Minibinder design against a CHC2 zinc finger domain-containing protein

The starting design is an 88-residue minibinder with three helices, two of which lie against the strands and nearby loops of a CHC2 zinc finger domain-containing protein from Comamonadaceae. All structures and outcomes here are model-based predictions, untested by experiment.

Target sequence: MKHISRKPAASSRTPSGYTGFSKRPSAKSSWVEIDPSVVFEDLLPDLAHGNNGFAWACCVFHDDNNPSLCVNVESGWYKCMSSNCGATGSNIVGFVSRLLGYEYAETRDYLEQHYG

Starting design: QNQNLAGKRRATKKERWQMRRLARLARFLLEEYEGASRAARREIKIQIREVRDAIISGLEKYSNISESDYRYYLSLVEQMYRVLQRPQ

On binder helix 1, Trp17, Arg21, Leu22 and Leu25 cover the target's Trp56, with the two leucines also reaching its Phe54. Helix 2 meets Phe54 from another side and forms hydrogen bonds with the target's Asn51 and Asn52. Each candidate carries substitutions in the binder and is compared with the reference, the best design up to that point.

Candidate 1. The binder carrying Q18H, E43F and A54N is predicted to underperform the reference by a wide margin. In the reference, Gln18 on helix 1 hydrogen-bonds to the backbone of target His49. On helix 2, Ala54 sits against target Asn51 and Phe54, while Glu43 has no lasting contact. The candidate cannot be placed reliably on the target. Histidine may miss the hydrogen bond, or asparagine may crowd the alanine's site, but the three effects cannot be separated.

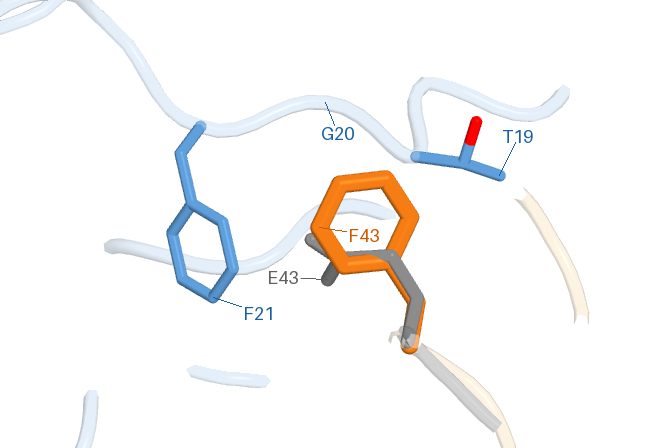
E43F near target Thr19, Gly20 and Phe21, with the candidate laid onto the reference pose, the old side chain in gray, the new one in orange and target residues in blue. Dashes in these pictures mark polar contacts in a single prediction; the discussion ignores those that don't recur across predictions.

Candidate 2. With R21I, predicted binding worsens sharply. Arg21 on helix 1 lies against target Trp56 and hydrogen-bonds to the backbone of target Pro67, and its replacement leaves no dependable binding pose. Isoleucine is short, branched and has no side-chain donor, so it probably cannot match arginine's reach across the indole ring.

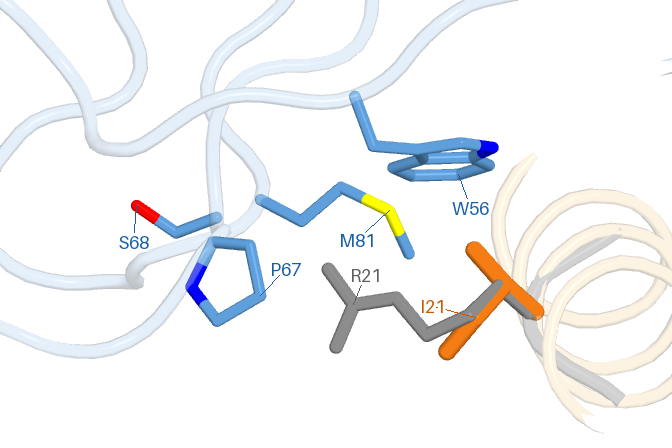
R21I laid onto the reference pose, with target Trp56, Pro67, Ser68 and Met81.

Candidate 3. Binding after I46W is computed to be greatly reduced. Ile46 on helix 2 makes no persistent contact with the target, yet with tryptophan there the pose becomes uncertain. No lost contact of the isoleucine explains this, though the large ring may disturb the helix or its approach to the target.

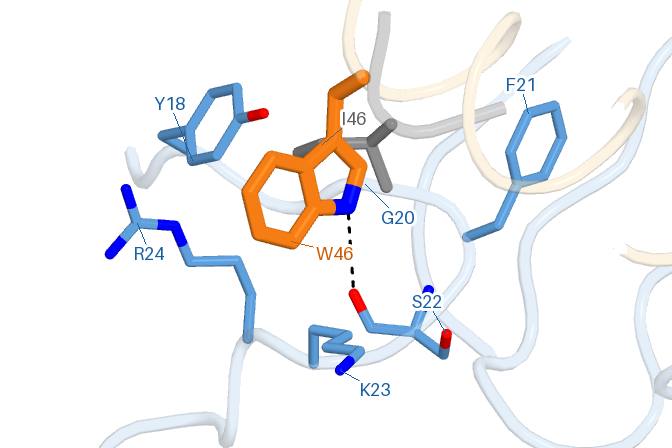
I46W with target Tyr18, Gly20, Phe21, Ser22, Lys23 and Arg24.

Candidate 4. For I46D, the predicted outcome is a loss of affinity. Neither residue engages the target, but one turn along the helix, the backbone of binder Glu50 loses its hydrogen bond to target Asn52. Since both a bulkier and a charged replacement fare worse, Ile46 may help keep helix 2 in position.

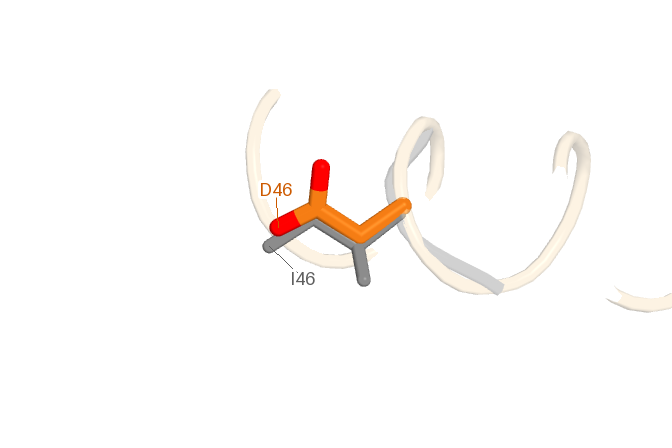
I46D with the old binder laid onto the new pose and no target residue close enough to be drawn.

Candidate 5. After D53N, the binder is expected to bind more tightly. Residue 53 on helix 2 only grazes target Asn52, before and after, so the contacts do not account for the gain. The amide keeps the side chain's size while removing a negative charge, which may suit the edge of this neutral, polar patch. D53N is carried forward in the new reference.

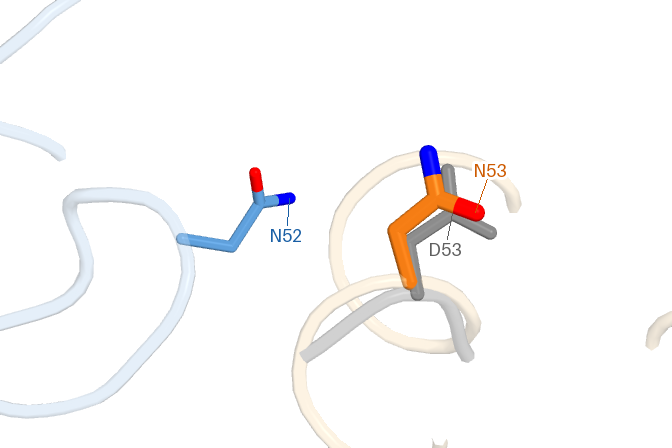
D53N beside target Asn52.

Candidate 6. The binder carrying E32D falls far below the reference in predicted binding. Glu32 on helix 1 hardly reaches target Lys79, whereas Asp32 forms a salt bridge with it. The new contact therefore does not explain the result. Aspartate's weaker helix propensity may cost more than the ion pair returns.

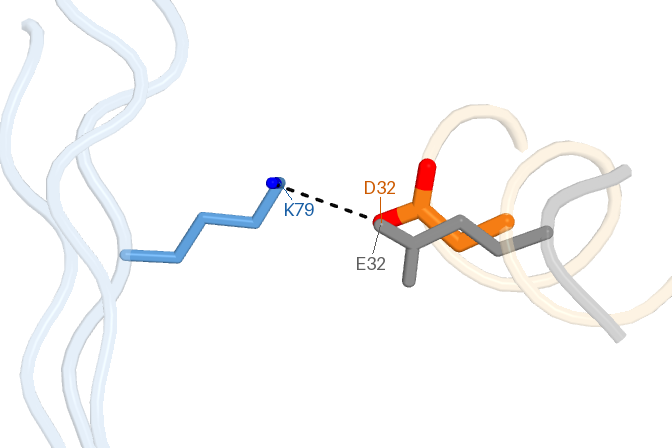
E32D beside target Lys79.

Candidate 7. G58D makes modelled binding much worse. Gly58 on helix 2 just brushes target Asn51, and the aspartate version has no trustworthy pose. A plausible reading is that the helix passes too close to Asn51 to accept a charged side chain here.

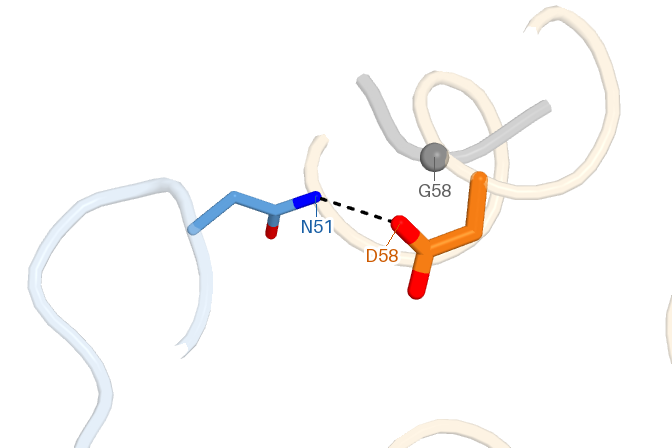
G58D beside target Asn51.

Candidate 8. Predicted binding after E50D is greatly improved. Glu50 on helix 2 rests on target Phe54 and hydrogen-bonds to target Asn52 through both its backbone and its side chain. Asp50 keeps the packing and the backbone bond but gives up the side-chain bond, which is evidently dispensable. The shorter, less flexible acid may let the helix settle more closely against the target. E50D joins D53N in the reference.

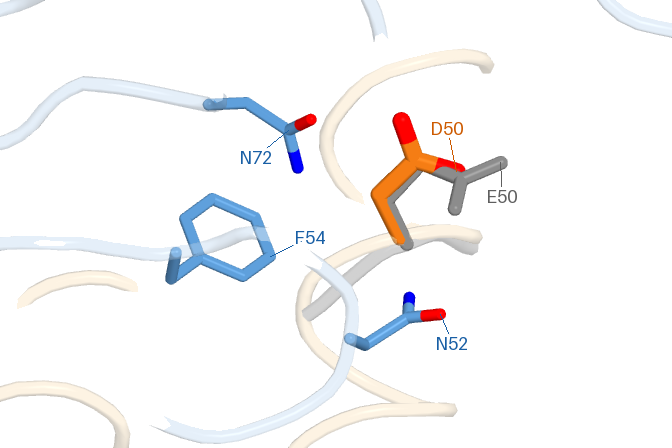
E50D with target Asn52, Phe54 and Asn72.

Candidate 9. For F28E, K61Q and V83I together, the prediction is essentially no change in affinity. On helix 1, Phe28 leans on target Lys79, while Glu28 only skims Lys79 and Met81. Gln61 on helix 2 preserves the lysine's hydrogen bond to target Asn51, and residue 83 on helix 3 has no regular target contact in either form. The aromatic ring at 28 seems expendable, although opposing effects could be cancelling. The reference stays as it is.

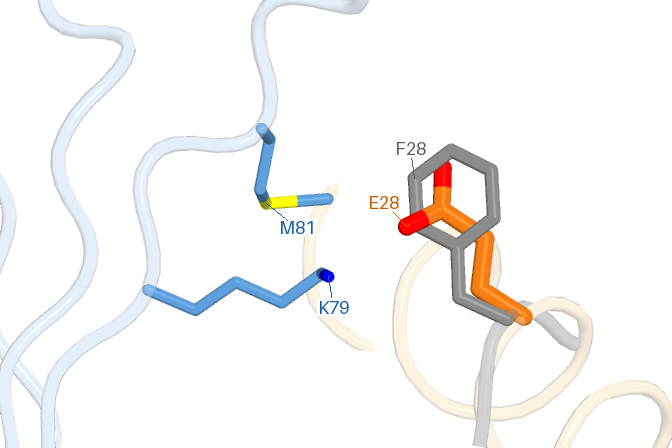
F28E with target Lys79 and Met81.

Candidate 10. After Q18W, M19Q and G58K, the binder is expected to bind far more loosely. In the reference, Gln18 bonds to the backbone of target His49 and also rests on target Trp56, while Met19 on helix 1 and Gly58 lightly touch target Asn51. No convincing pose remains. Bulk at 18 or 58 could obstruct the fit, but no single substitution can be blamed.

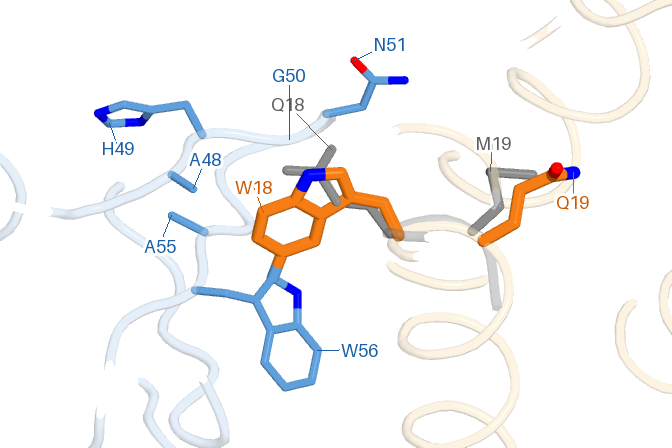
Q18W and M19Q with target Ala48, His49, Gly50, Asn51, Ala55 and Trp56.

Candidate 11. The binder carrying Q47E, D50L and G58A is predicted to trail the reference badly. All three lie on helix 2, where Gln47 rests on target Trp77, Asp50 meets target Asn52 and Phe54, and Gly58 borders target Asn51. The candidate has no well-defined placement. A charge against the tryptophan, a branched hydrophobe beside Asn52 and an added methyl group near Asn51 are all possible causes.

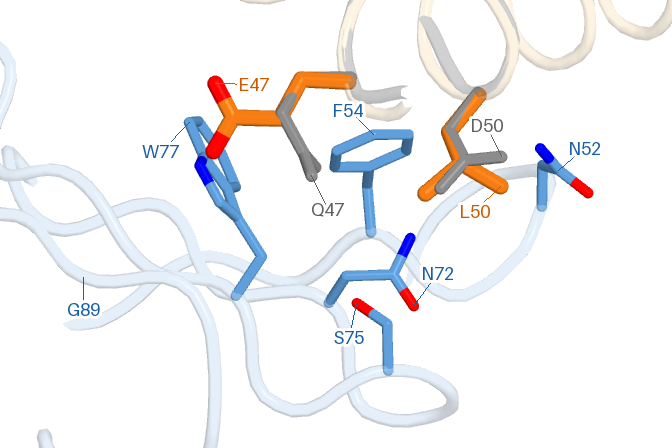
D50L and Q47E laid onto the reference pose, with target Asn52, Phe54, Asn72, Ser75, Trp77 and Gly89.

Candidate 12. With K14R, F28E and S68R, predicted binding improves. On helix 1, Arg14 packs against target Ala48, which Lys14 only brushes in the reference. Glu28 gives up most of the phenylalanine's contact with target Lys79, and binder residue 68 on helix 3 stays out of steady contact. Binder Arg21 also loses its bond to the backbone of target Pro67. The broader arginine tip at 14 may help, as may an acid near Lys79, but the gain belongs to the set. All three substitutions pass into the reference.

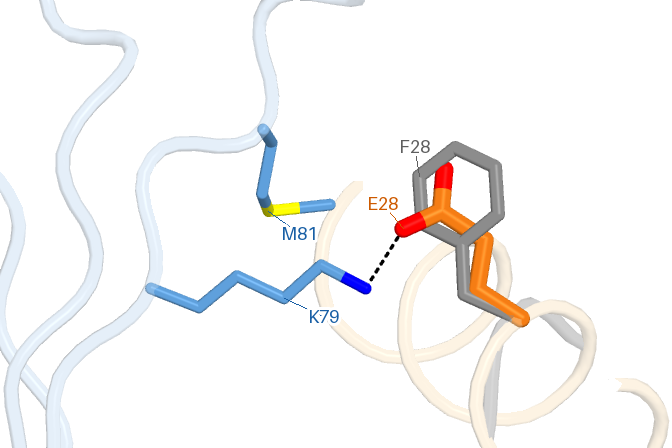
F28E beside target Lys79 and Met81.

Candidate 13. Binding after L22W is computed to drop steeply. Leu22 on helix 1 nestles against target Phe54 and Trp56, in the middle of the interface. With tryptophan the binder has no reliable pose, suggesting that the space by these two rings cannot take a bulky third one.

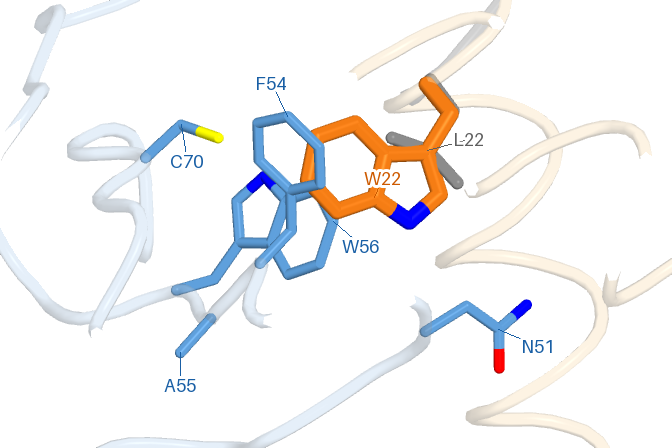
L22W laid onto the reference pose, with target Asn51, Phe54, Ala55, Trp56 and Cys70.

Candidate 14. For R9K, Q47F and K61Q, the predicted outcome is a large loss of affinity. Binder residue 9, in a loop, makes no steady contact either way. Phe47 keeps the glutamine's packing on target Trp77 and adds Tyr78, but Gln61 fails here to hold the lysine's hydrogen bond to target Asn51. Binder Asp50 loses its backbone bond to target Asn52, and binder Ala54 exchanges packing on Asn51 for Asn52, while binder Arg21 recovers its bond to target Pro67. Helix 2 appears to have shifted, perhaps pushed by the new ring, though that substitution is not tested alone.

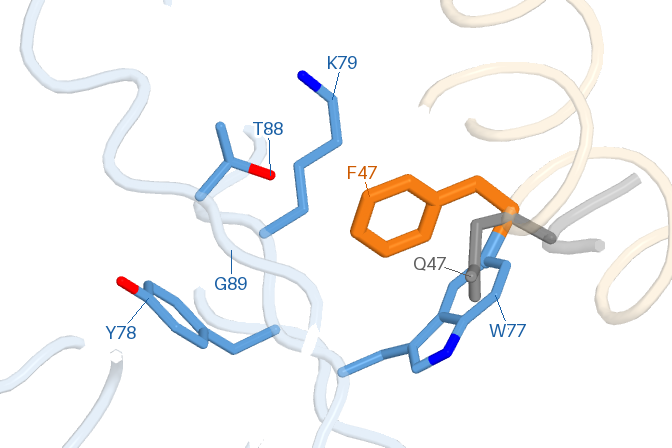
Q47F with target Trp77, Tyr78, Lys79, Thr88 and Gly89.

Candidate 15. After Q18D, the binder is expected to bind more loosely. Gln18 bonds to the backbone of target His49 and lies on target Trp56, whereas Asp18 only grazes His49, Gly50 and Trp56. Binder Arg21 regains its bond to target Pro67 but leaves target Met81. Aspartate is shorter and lacks the amide donor, which probably prevents it from doing either of the glutamine's jobs.

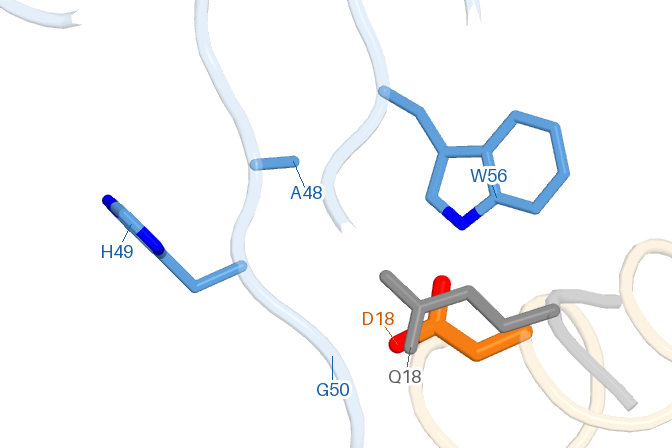
Q18D with target Ala48, His49, Gly50 and Trp56.

Candidate 16. The binder carrying E28Q underperforms the reference in predicted binding. Glu28 makes only glancing contact with target Lys79, while Gln28 packs against it and bonds to the backbone of target Met81. Binder Glu32 gains a salt bridge to Lys79, and binder Arg21 again trades Met81 for the Pro67 bond. The added contacts do not explain the decline. Losing the negative charge near Lys79, or Arg21's packing on Met81, may outweigh them.

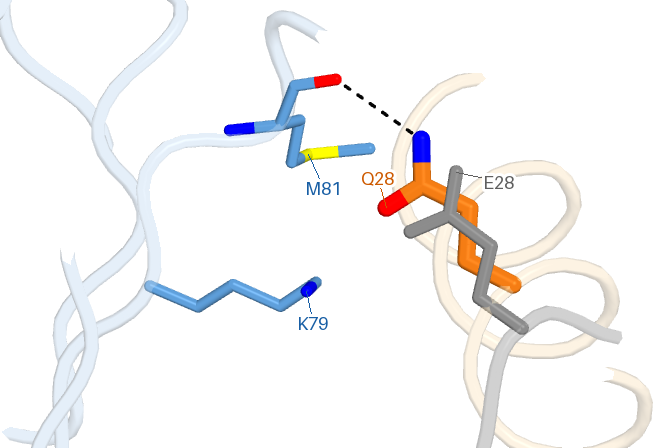
E28Q with target Lys79 and Met81.

Candidate 17. With L22Y, modelled binding worsens. Tyr22 retains the leucine's contacts with target Phe54 and Trp56, and it also packs on target Asn51 and bonds to its backbone. The penalty is milder than with tryptophan, consistent with a leucine-sized space that larger rings increasingly strain.

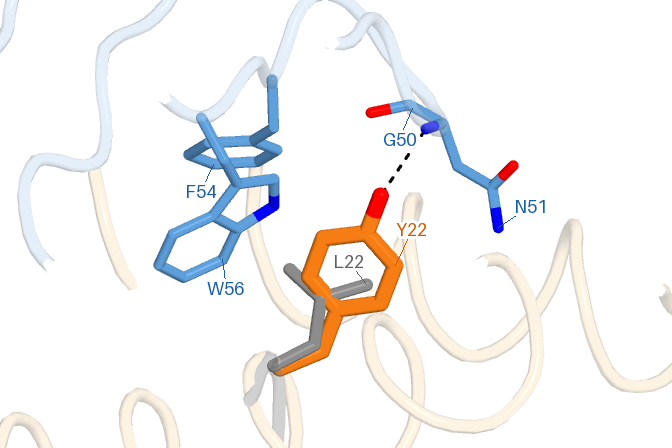
L22Y with target Gly50, Asn51, Phe54 and Trp56.

The best design overall is candidate 12, which carries K14R, F28E, E50D, D53N and S68R. Its predicted binding is far better than that of the starting design, and its interface is modelled with confidence.

Final design: QNQNLAGKRRATKRERWQMRRLARLARELLEEYEGASRAARREIKIQIRDVRNAIISGLEKYSNISERDYRYYLSLVEQMYRVLQRPQ

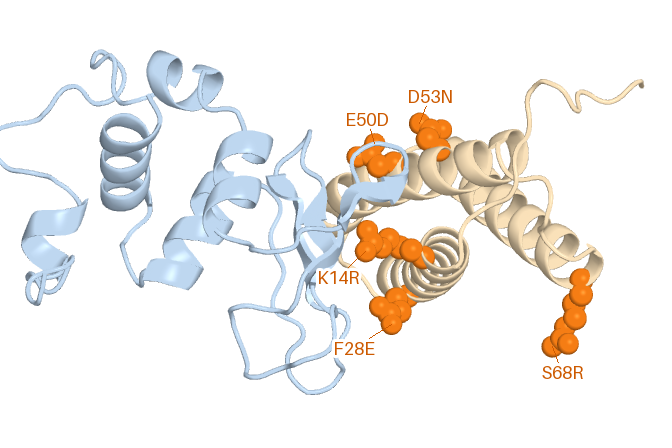
The final complex, with the target in pale blue, the binder in pale orange and the side chains that differ from the start as orange spheres.

The predictions favor a binder that fits closely over the target's Phe54, Trp56 and Trp77. Binder Trp17, Gln18, Arg21 and Leu22 cover Trp56; Leu22, Asp50, Val51 and Ala54 cover Phe54; and Leu25 and Gln47 meet Trp77. Position 21 does best with the long arginine, position 22 with leucine over an aromatic ring, and position 18 with an amide that reaches the backbone of target His49. At the margins, binder Arg14 rests on target Ala48, Arg21 and Arg24 on target Met81, and an acid at 28 is preferred to its amide near target Lys79.

Along the target's Asn51 and Asn52, the predictions favor compact side chains on helix 2: aspartate at 50 and asparagine at 53, with Ala54 and Gly58 retained. The backbones of binder Asp50 and Ala54 bond to these asparagines, and binder Ser57, Lys61 and Tyr62 complete the contacts around Asn51. They disfavor aspartate at 18, 32 or 58, and tryptophan or aspartate in place of Ile46, even though that residue has no steady target contact. An extra hydrogen bond or salt bridge is not in itself a reason to keep a substitution, since several candidates gain one and still lose predicted affinity.